User: My target is a YbjN domain-containing protein from Bacteroidota, and my binder is a 76-residue minibinder.

Target sequence: MELTQLVYNIEQAIHDLGVDPQTAKGEELGQWFLMRNETSIFIDAWNAEQKSPWNYFIFDTDKSTFQLTIPFCYAPTLKREAFLEELLTVNLNLLYGKFTYNSKDNVVALVYRVPGDAFRHTELGNIVDALLYYAEMAYHVLKDEFQLKRIETEGQ

Starting design: MIKIERIKEDKDSLLARLPKGITVIVKTLSLQGKRYWILRFKYGNKSGSKRASIEKHSIDEALSKFYELVKKVLFN

Predicted complex (target, then binder):
């Protein structure tokens, strides 16, 4: 799927959520940002030309990538290894996306990343709702043992 | 030329006032090796948010551009 078609499909999906896509647009093509339930939702689309040792494309016709990211927490300083192990265990049960950890910024996030051809505009609501649910449940279950603080879940 | 009033500033956040009494919360967030301003406002039942790359924009530039979104949401 060409990036321009994916962008069109994403903007339809954002509109279907009741959000004006023009107010959600970021600074660059293929960037959107919106809030739902006091939670930040990053949506990104790009050409699949990004080089990574983990990128493996069986078909050269896959031209675009869809990604949705919900920042969750900073990894705790105490019990960090046990916390990250628990998140890997939780990932076994997720229908959409997975918890990720980036050591450069210490951010744990829920990430759904697929080829553009696998993204359907009718699925965005389901994906967002699922990831928000996973974030709330993981926070509820894990916050006290690991003393977690959610990213961007509070209002003013 | 917009006037920006900084009401409260912490290590990771800024509370600012834009024209017409609009209050904006700005936070920094690092995600996937990039750093962002996360700008939010709420006024009555209306709200809006944007992200802006820290590498590409000063906070004052980000707030000025964010006010354009605020005007579209509140005064369109």
């Amino acid at each position: 799927m060409e990036l321009t078609q994916l962008v069109y499909n994403i903007e339809q999906a954002i509109h279907d959520l009741g959000v004006d896509p023009q107010t959600a647009k970021g600074e660059e093509l293929g960037q959107w940002f919106l809030m739902r339930n006091e939670t930040s939702i990053f949506i990104d689309a790009w050409n699949a030309e990004q080089k990574s040792p983990w990128n493996y494309f069986i078909f050269d016709t896959d031209k675009s990538t869809f990604q949705l990211t919900i920042p969750f927490c900073y990894a705790p300083t105490l019990k960090r290894e046990a916390f990250l192990e628990e998140l890997l265990t939780v990932n076994l049960n997720l229908l959409y996306g997975k918890f990720t950890y980036n050591s450069k910024d210490n951010v744990v996030a829920l990430v759904y990343r697929v080829p553009g051809d696998a993204f359907r505009h009718t699925e965005l609501g389901n994906i967002v709702d699922a990831l928000l649910y996973y974030a709330e449940m993981a926070y509820h279950v894990l916050k006290d043992e690991f003393q977690l603080k959610r990213i961007e879940t509070e209002g003013q | 030329m917009i006037k920006i009033e900084r009401i409260k500033e912490d290590k990771d956040s800024l509370l600012a006032r834009l024209p017409k009494g609009i209050t904006v919360i700005v936070k920094t967030l690092s995600l996937q090796g990039k750093r962002y301003w996360i700008l939010r406002f709420k006024y009555g039942n209306k709200s809006g948010s944007k992200r802006a790359s820290i590498e590409k924009h000063s906070i004052d530039e980000a707030l000025s551009k964010f006010y354009e979104l605020v005007k579209k949401v509140l005064f369109n």

How does the design sit on the target?

Advisor: It has no reliably predicted position, so no contacts can be assigned. Every structure and binding outcome here is computed, not measured. Each candidate carries mutations in the binder and is compared with the parent, the best design so far.

User: I only have budget for variants that improve binding. Do the strand mutations L31V, S49A and A52W qualify?

Advisor: They don't; predicted binding is about flat. The binder still finds no definite position, and the starting design remains the parent.

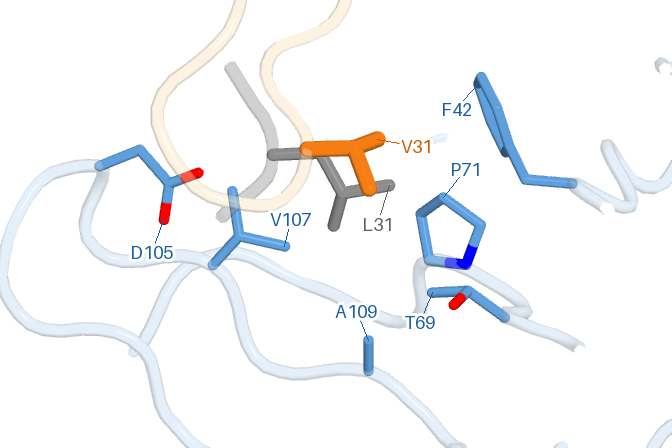
L31V beside target F42, T69 and P71, with the old side chain gray, the new one orange and target residues blue. Only one of the repeated predictions is pictured each time, with dashes for its possible hydrogen bonds; some don't hold up in repeat predictions, and the text doesn't count them.

User: Would I25E and L29V in strand 3, plus G33F in a loop, make a stronger or weaker candidate?

Advisor: Weaker, the prediction suggests. Neither design has a dependable placement, so contacts cannot explain why.

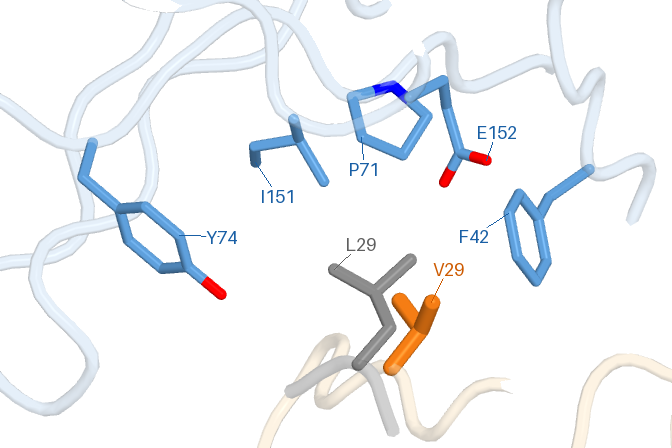
L29V with target F42, P71 and I151.

User: What are K27R in strand 3 and the loop mutations Q32H and K56D likely to do to binding?

Advisor: Likely enhance it, by prediction, and this becomes the parent. The binder now has a defined position. Its R27 forms a salt bridge with target E152 and rests against target G155, while H32 makes a backbone hydrogen bond to target D105. Binder D56 has no consistent partner, so the other mutations may matter more, though none is isolated.

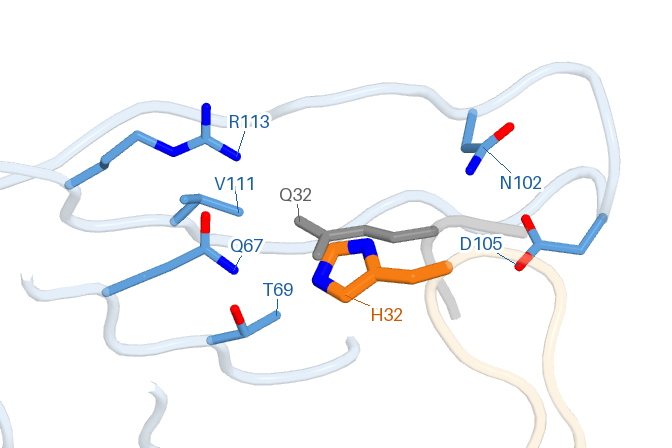
Q32H with target Q67, T69 and D105.

User: Will H32Q, S49Y and H57S let the binder engage more strongly? H32 bonds to target D105, S49 in strand 5 lies against target F33 and M35, and loop residue H57 hydrogen-bonds to target E27.

Advisor: No, far less strongly in the prediction. The placement becomes uncertain. Replacing both histidines may loosen polar anchors, but the bulky tyrosine could contribute too.

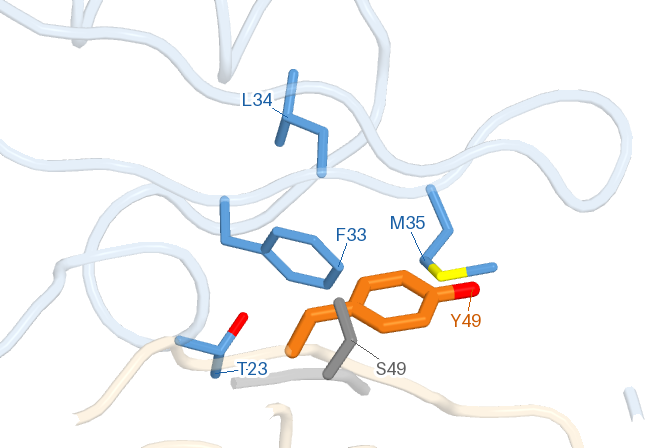
S49Y with target F33 and M35.

User: Do D12R, R51L and H57A merit my budget? D12 has no regular partner, and H57 bonds to target E27. R51, in strand 5, bridges to target D44, hydrogen-bonds to target Q31 and lies against target F33 and F42.

Advisor: They don't; predicted binding falls sharply, and no clear position survives. Leucine is hydrophobic and cannot replace arginine's charge or hydrogen bonds, which plausibly contributes.

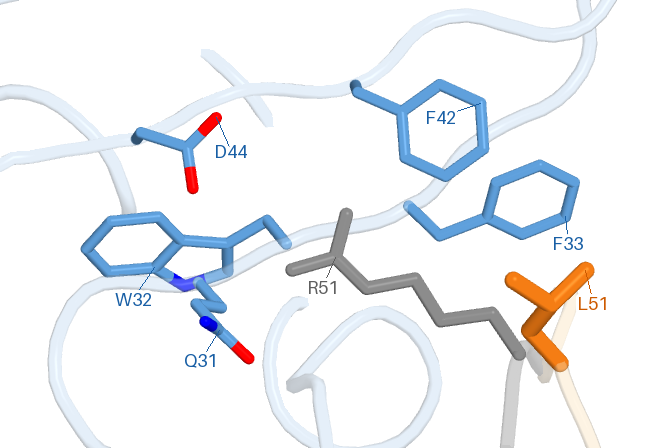
R51L with target Q31, F33, F42 and D44.

User: Is a candidate with S13T, I54A and D56K stronger or weaker? S13 is in strand 2, the others are in a loop, and none holds a target contact.

Advisor: Much stronger, as modelled, and all three carry forward. The restored K56 forms a salt bridge with target E28, while T13 and A54 remain unpartnered. Binder I38 now meets target F42, and R51 bonds to the backbone of target W32 and I43, though R27 leaves target G155. A positive charge probably suits this acidic target loop better than a negative one.

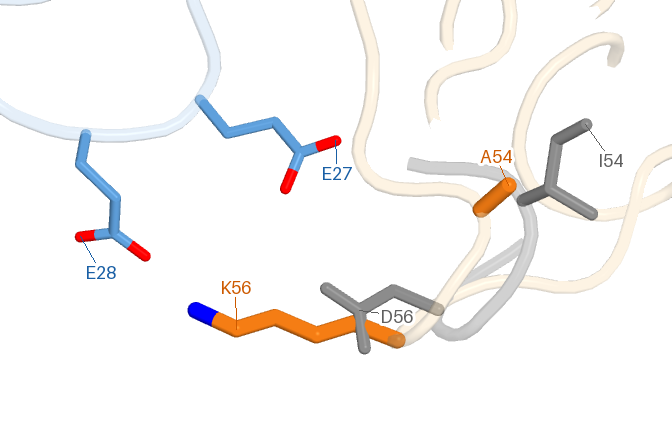
D56K and I54A with target E27 and E28.

User: What should I expect from R27E, R51K and L69S? R27 pairs with target E152, R51 holds its network around target D44, and L69 in the helix touches target T23.

Advisor: Expect greatly diminished binding. The binder loses its defined placement. Glutamate may repel target E152, and lysine, though positive, lacks the flat, branched group that lets arginine bond in several directions.

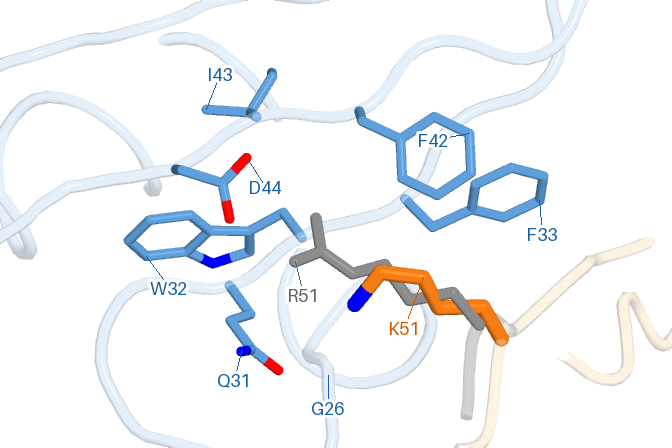
R51K with target W32, I43 and D44.

User: Will K50A, H57N and S64T tighten engagement? K50, in strand 5, hydrogen-bonds to the backbone of target Q22, T23 and K25. H57 bonds to target E27, and helix residue S64 has no lasting contact.

Advisor: Yes, predicted engagement is stronger, making this the parent. A50 gives up those bonds and just grazes target F33, N57 keeps the bond to target E27, and T64 stays unengaged. Binder K65 gains a salt bridge with target E27. Removing the long lysine may let the helix settle more favorably.

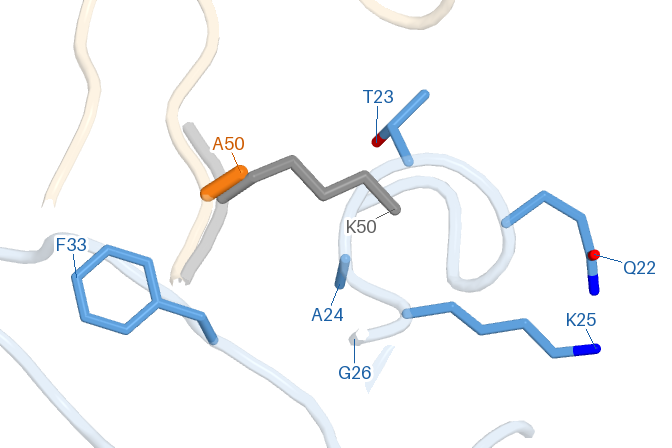
K50A with target Q22, T23, K25 and F33.

User: Do R27G, T28L and H32Y qualify as an improvement? R27 now only brushes target E152 and G155, and T28 has no partner. H32 hydrogen-bonds to target Q67 and T69 as well as D105.

Advisor: They don't; computed binding drops steeply. Y32 keeps the backbone bond but shifts to target T100, N102 and V111, and neither G27 nor L28 engages. Binder S30, I38 and R51 also lose contacts. Tyrosine may be too long for histidine's niche, and glycine may loosen the strand.

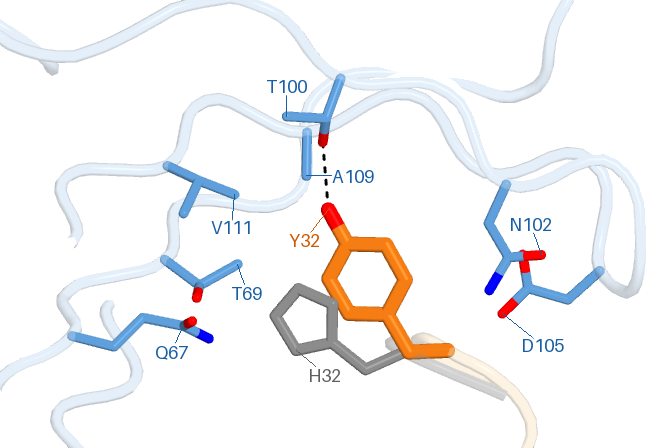
H32Y with target Q67, T69, T100 and N102.

User: Stronger or weaker with R27K, S49Y and A50K? R27 and A50 touch the target only lightly, and S49 lies against target F33 and M35.

Advisor: Weaker, it seems from the prediction. K27 holds no contact, and Y49 keeps serine's partners. K50 regains its bonds to the target backbone, yet binder K65 loses target E27. That reverses the earlier exchange, suggesting that lysine here competes with the helix's salt bridge.

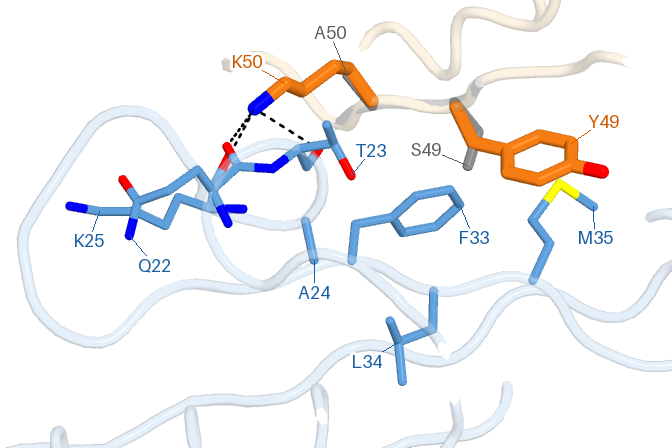
S49Y and A50K with target T23, K25, F33 and M35.

User: What are S30H, K56D and L69S likely to do? S30 in strand 3 rests on target D105, K56 pairs with target E28, and L69 touches target T23.

Advisor: Likely diminish binding greatly, by prediction. H30 only skims target Y74, D105 and V107, and S69 leaves target T23, which binder V73 now touches. D56 sits near target E27, whose bridge to binder K65 disappears. Repulsion between the acids is a plausible contributor.

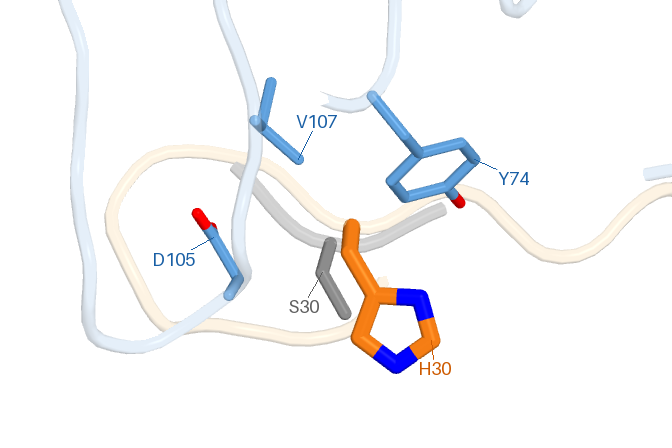
S30H with target Y74, D105 and V107.

User: Will I7L, D12N and S49A give a firmer hold? I7 in strand 1 and D12 in a loop lack stable contacts, while S49 meets target F33 and M35.

Advisor: No, the modelled hold is about the same, so the parent stays. L7 and N12 remain unengaged, and A49 keeps only target F33. The serine hydroxyl appears dispensable.

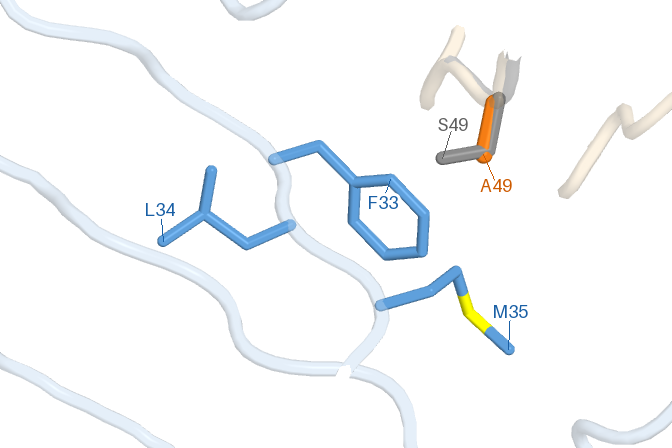
S49A with target F33, L34 and M35.

User: Are S47T, A54R and F66Y worth my budget? They lie in strand 5, a loop and the helix, none in regular contact with the target.

Advisor: They aren't; predicted binding is far lower. Of the new residues, only Y66 reaches the target, grazing its K25, G26 and E27. Binder V73 gains target T23, but S30 loses target D105 and H32 loses target Q67. The effect may be indirect, and the contacts don't identify its source.

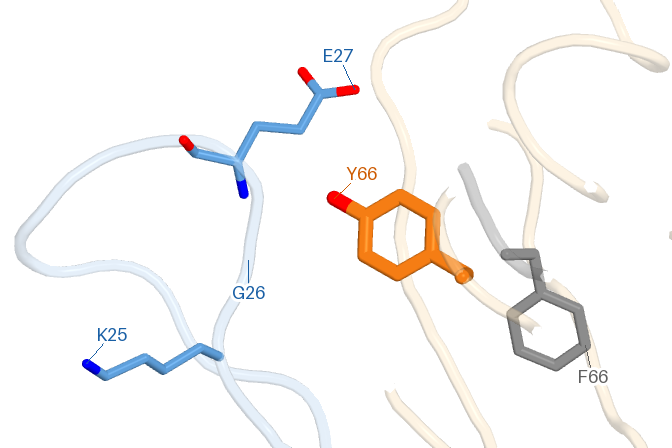
F66Y with target K25, G26 and E27.

User: Would L31I, K34D and S53F be stronger or weaker? L31 nestles against target F42, T69 and P71, K34 in strand 4 has no partner, and S53 in strand 5 makes a backbone bond to target E27.

Advisor: Far weaker, as computed. I31 and F53 keep those contacts, F53 adds target Q31, and D34 stays free. However, binder R51 loses its bonds to the backbone of target W32 and I43. The nearby phenylalanine may displace it, although the other mutations could share responsibility.

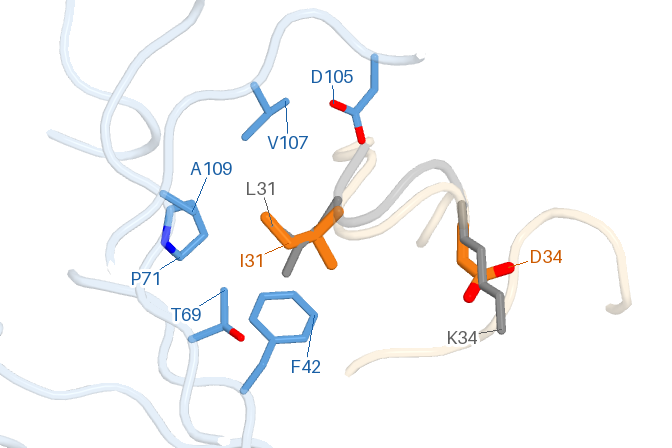
L31I and K34D with target F42, T69, P71 and D105.

User: What's the likely effect of R27Y, H32N and R51Q? R27 brushes target E152, H32 bonds to target Q67, T69 and D105, and R51 bridges to target D44.

Advisor: A large predicted loss, leaving no trustworthy placement. Asparagine and glutamine can hydrogen-bond but may fall short of the old partners, and glutamine cannot form the salt bridge.

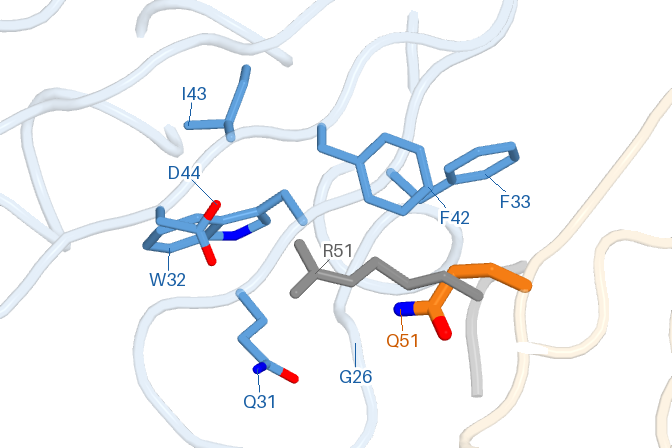
R51Q with target Q31, F33, F42 and D44.

User: Will R27K, L29Y and R51V engage more strongly? Besides replacing those same arginines, this changes L29, which fits against target F42, P71 and I151.

Advisor: No, much less strongly, according to the prediction. The binder has no settled position. Valine cannot reproduce arginine's polar network, and tyrosine may crowd leucine's hydrophobic site.

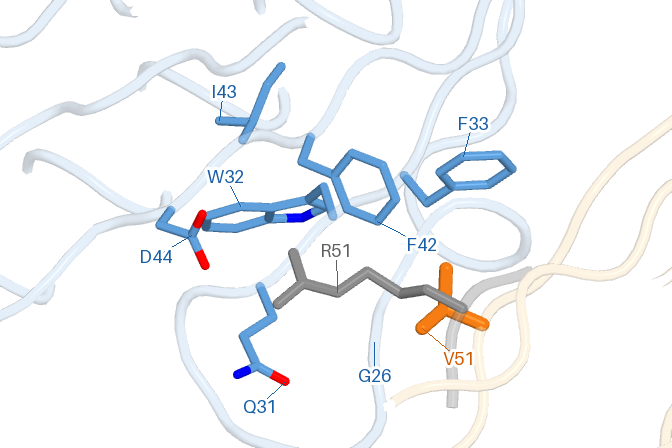
R51V with target W32, F42, I43 and D44.

User: Do R27P, L29M and L31V make the cut? All lie in strand 3, where R27 skims target E152 and both leucines cover target F42 and P71.

Advisor: They don't; predicted binding falls a long way, and the placement is unresolved. Proline lacks the backbone hydrogen used in strand pairing, and the leucine replacements may fit the patch less closely.

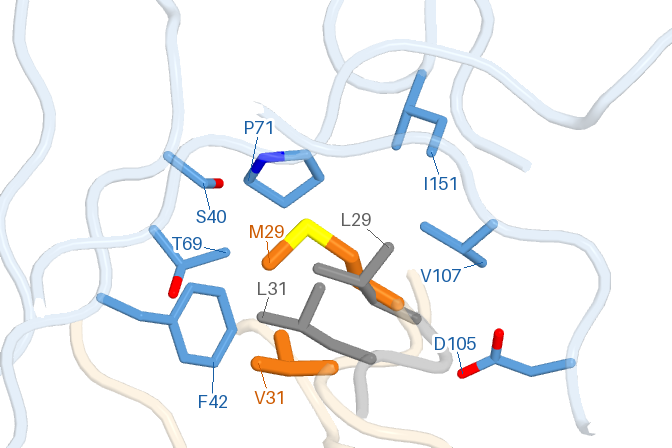
L29M and L31V, laid onto the parent's pose, with target F42, P71 and I151.

User: Is a candidate with D12Q, R40Q and A50T stronger or weaker? D12 is unengaged, R40 in strand 4 forms a salt bridge with target E38, and A50 grazes target F33.

Advisor: Weaker, the modelling suggests. Q12 stays free, Q40 trades the bridge for contact with target M35, and T50 bonds to the backbone of target K25. Binder R27 and V73 gain contacts, while S30, R51 and L69 lose some. The gains apparently don't repay the lost charge pair and disturbed fit.

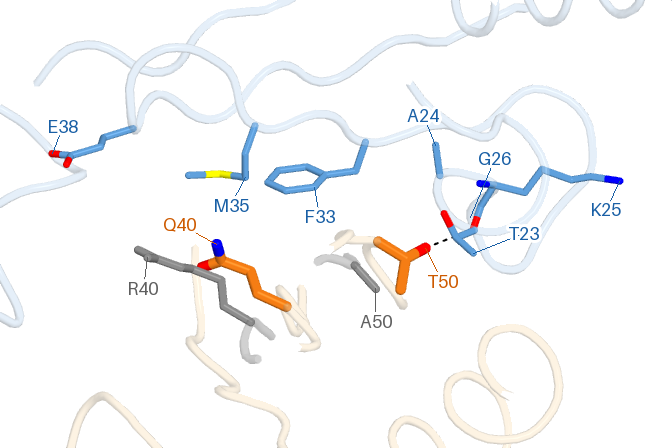
A50T and R40Q with target K25, F33, M35 and E38.

User: Which design comes out best overall?

Advisor: The parent carrying S13T, K27R, Q32H, K50A, I54A, H57N and S64T. It has a confidently modelled interface and is predicted to bind far better than the start.

Final design: MIKIERIKEDKDTLLARLPKGITVIVRTLSLHGKRYWILRFKYGNKSGSARASAEKNSIDEALTKFYELVKKVLFN

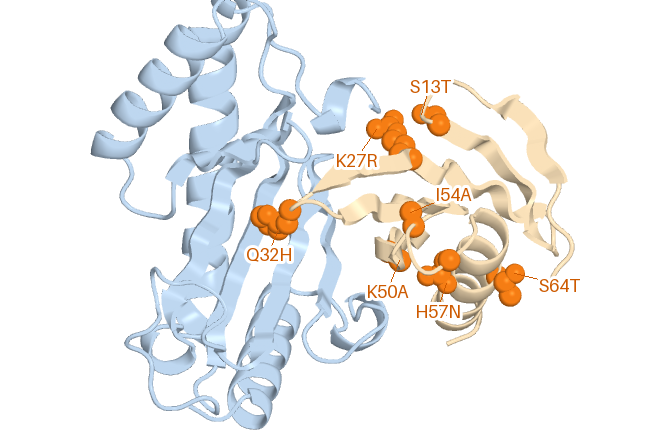
The final complex, with the target pale blue, the binder pale orange and side chains that differ from the start as orange spheres.

User: What does this target want from a binder?

Advisor: The predictions favor a hydrophobic center with polar anchors, though mutations came in groups, so individual roles are inferred. Binder L29, L31, Y36 and I38 cover target F42, with the leucines also meeting target P71. Arginine at 51 links target D44, nearby backbone and aromatic rings, and every candidate replacing it loses its placement. Histidine at 32 suits target Q67 and T69.

Around the edge, they favor positive charges facing acids: binder R40, K56 and K65 pair with target E38, E28 and E27, respectively. Binder N57 also bonds to target E27, and L69 rests on target T23. Small residues suit binder positions 49 and 50.

They disfavor an acid at binder position 56, bulkier residues at 30, 32 or 53, and glycine or proline at 27. Above all, they argue against adding contacts at the expense of the existing anchors.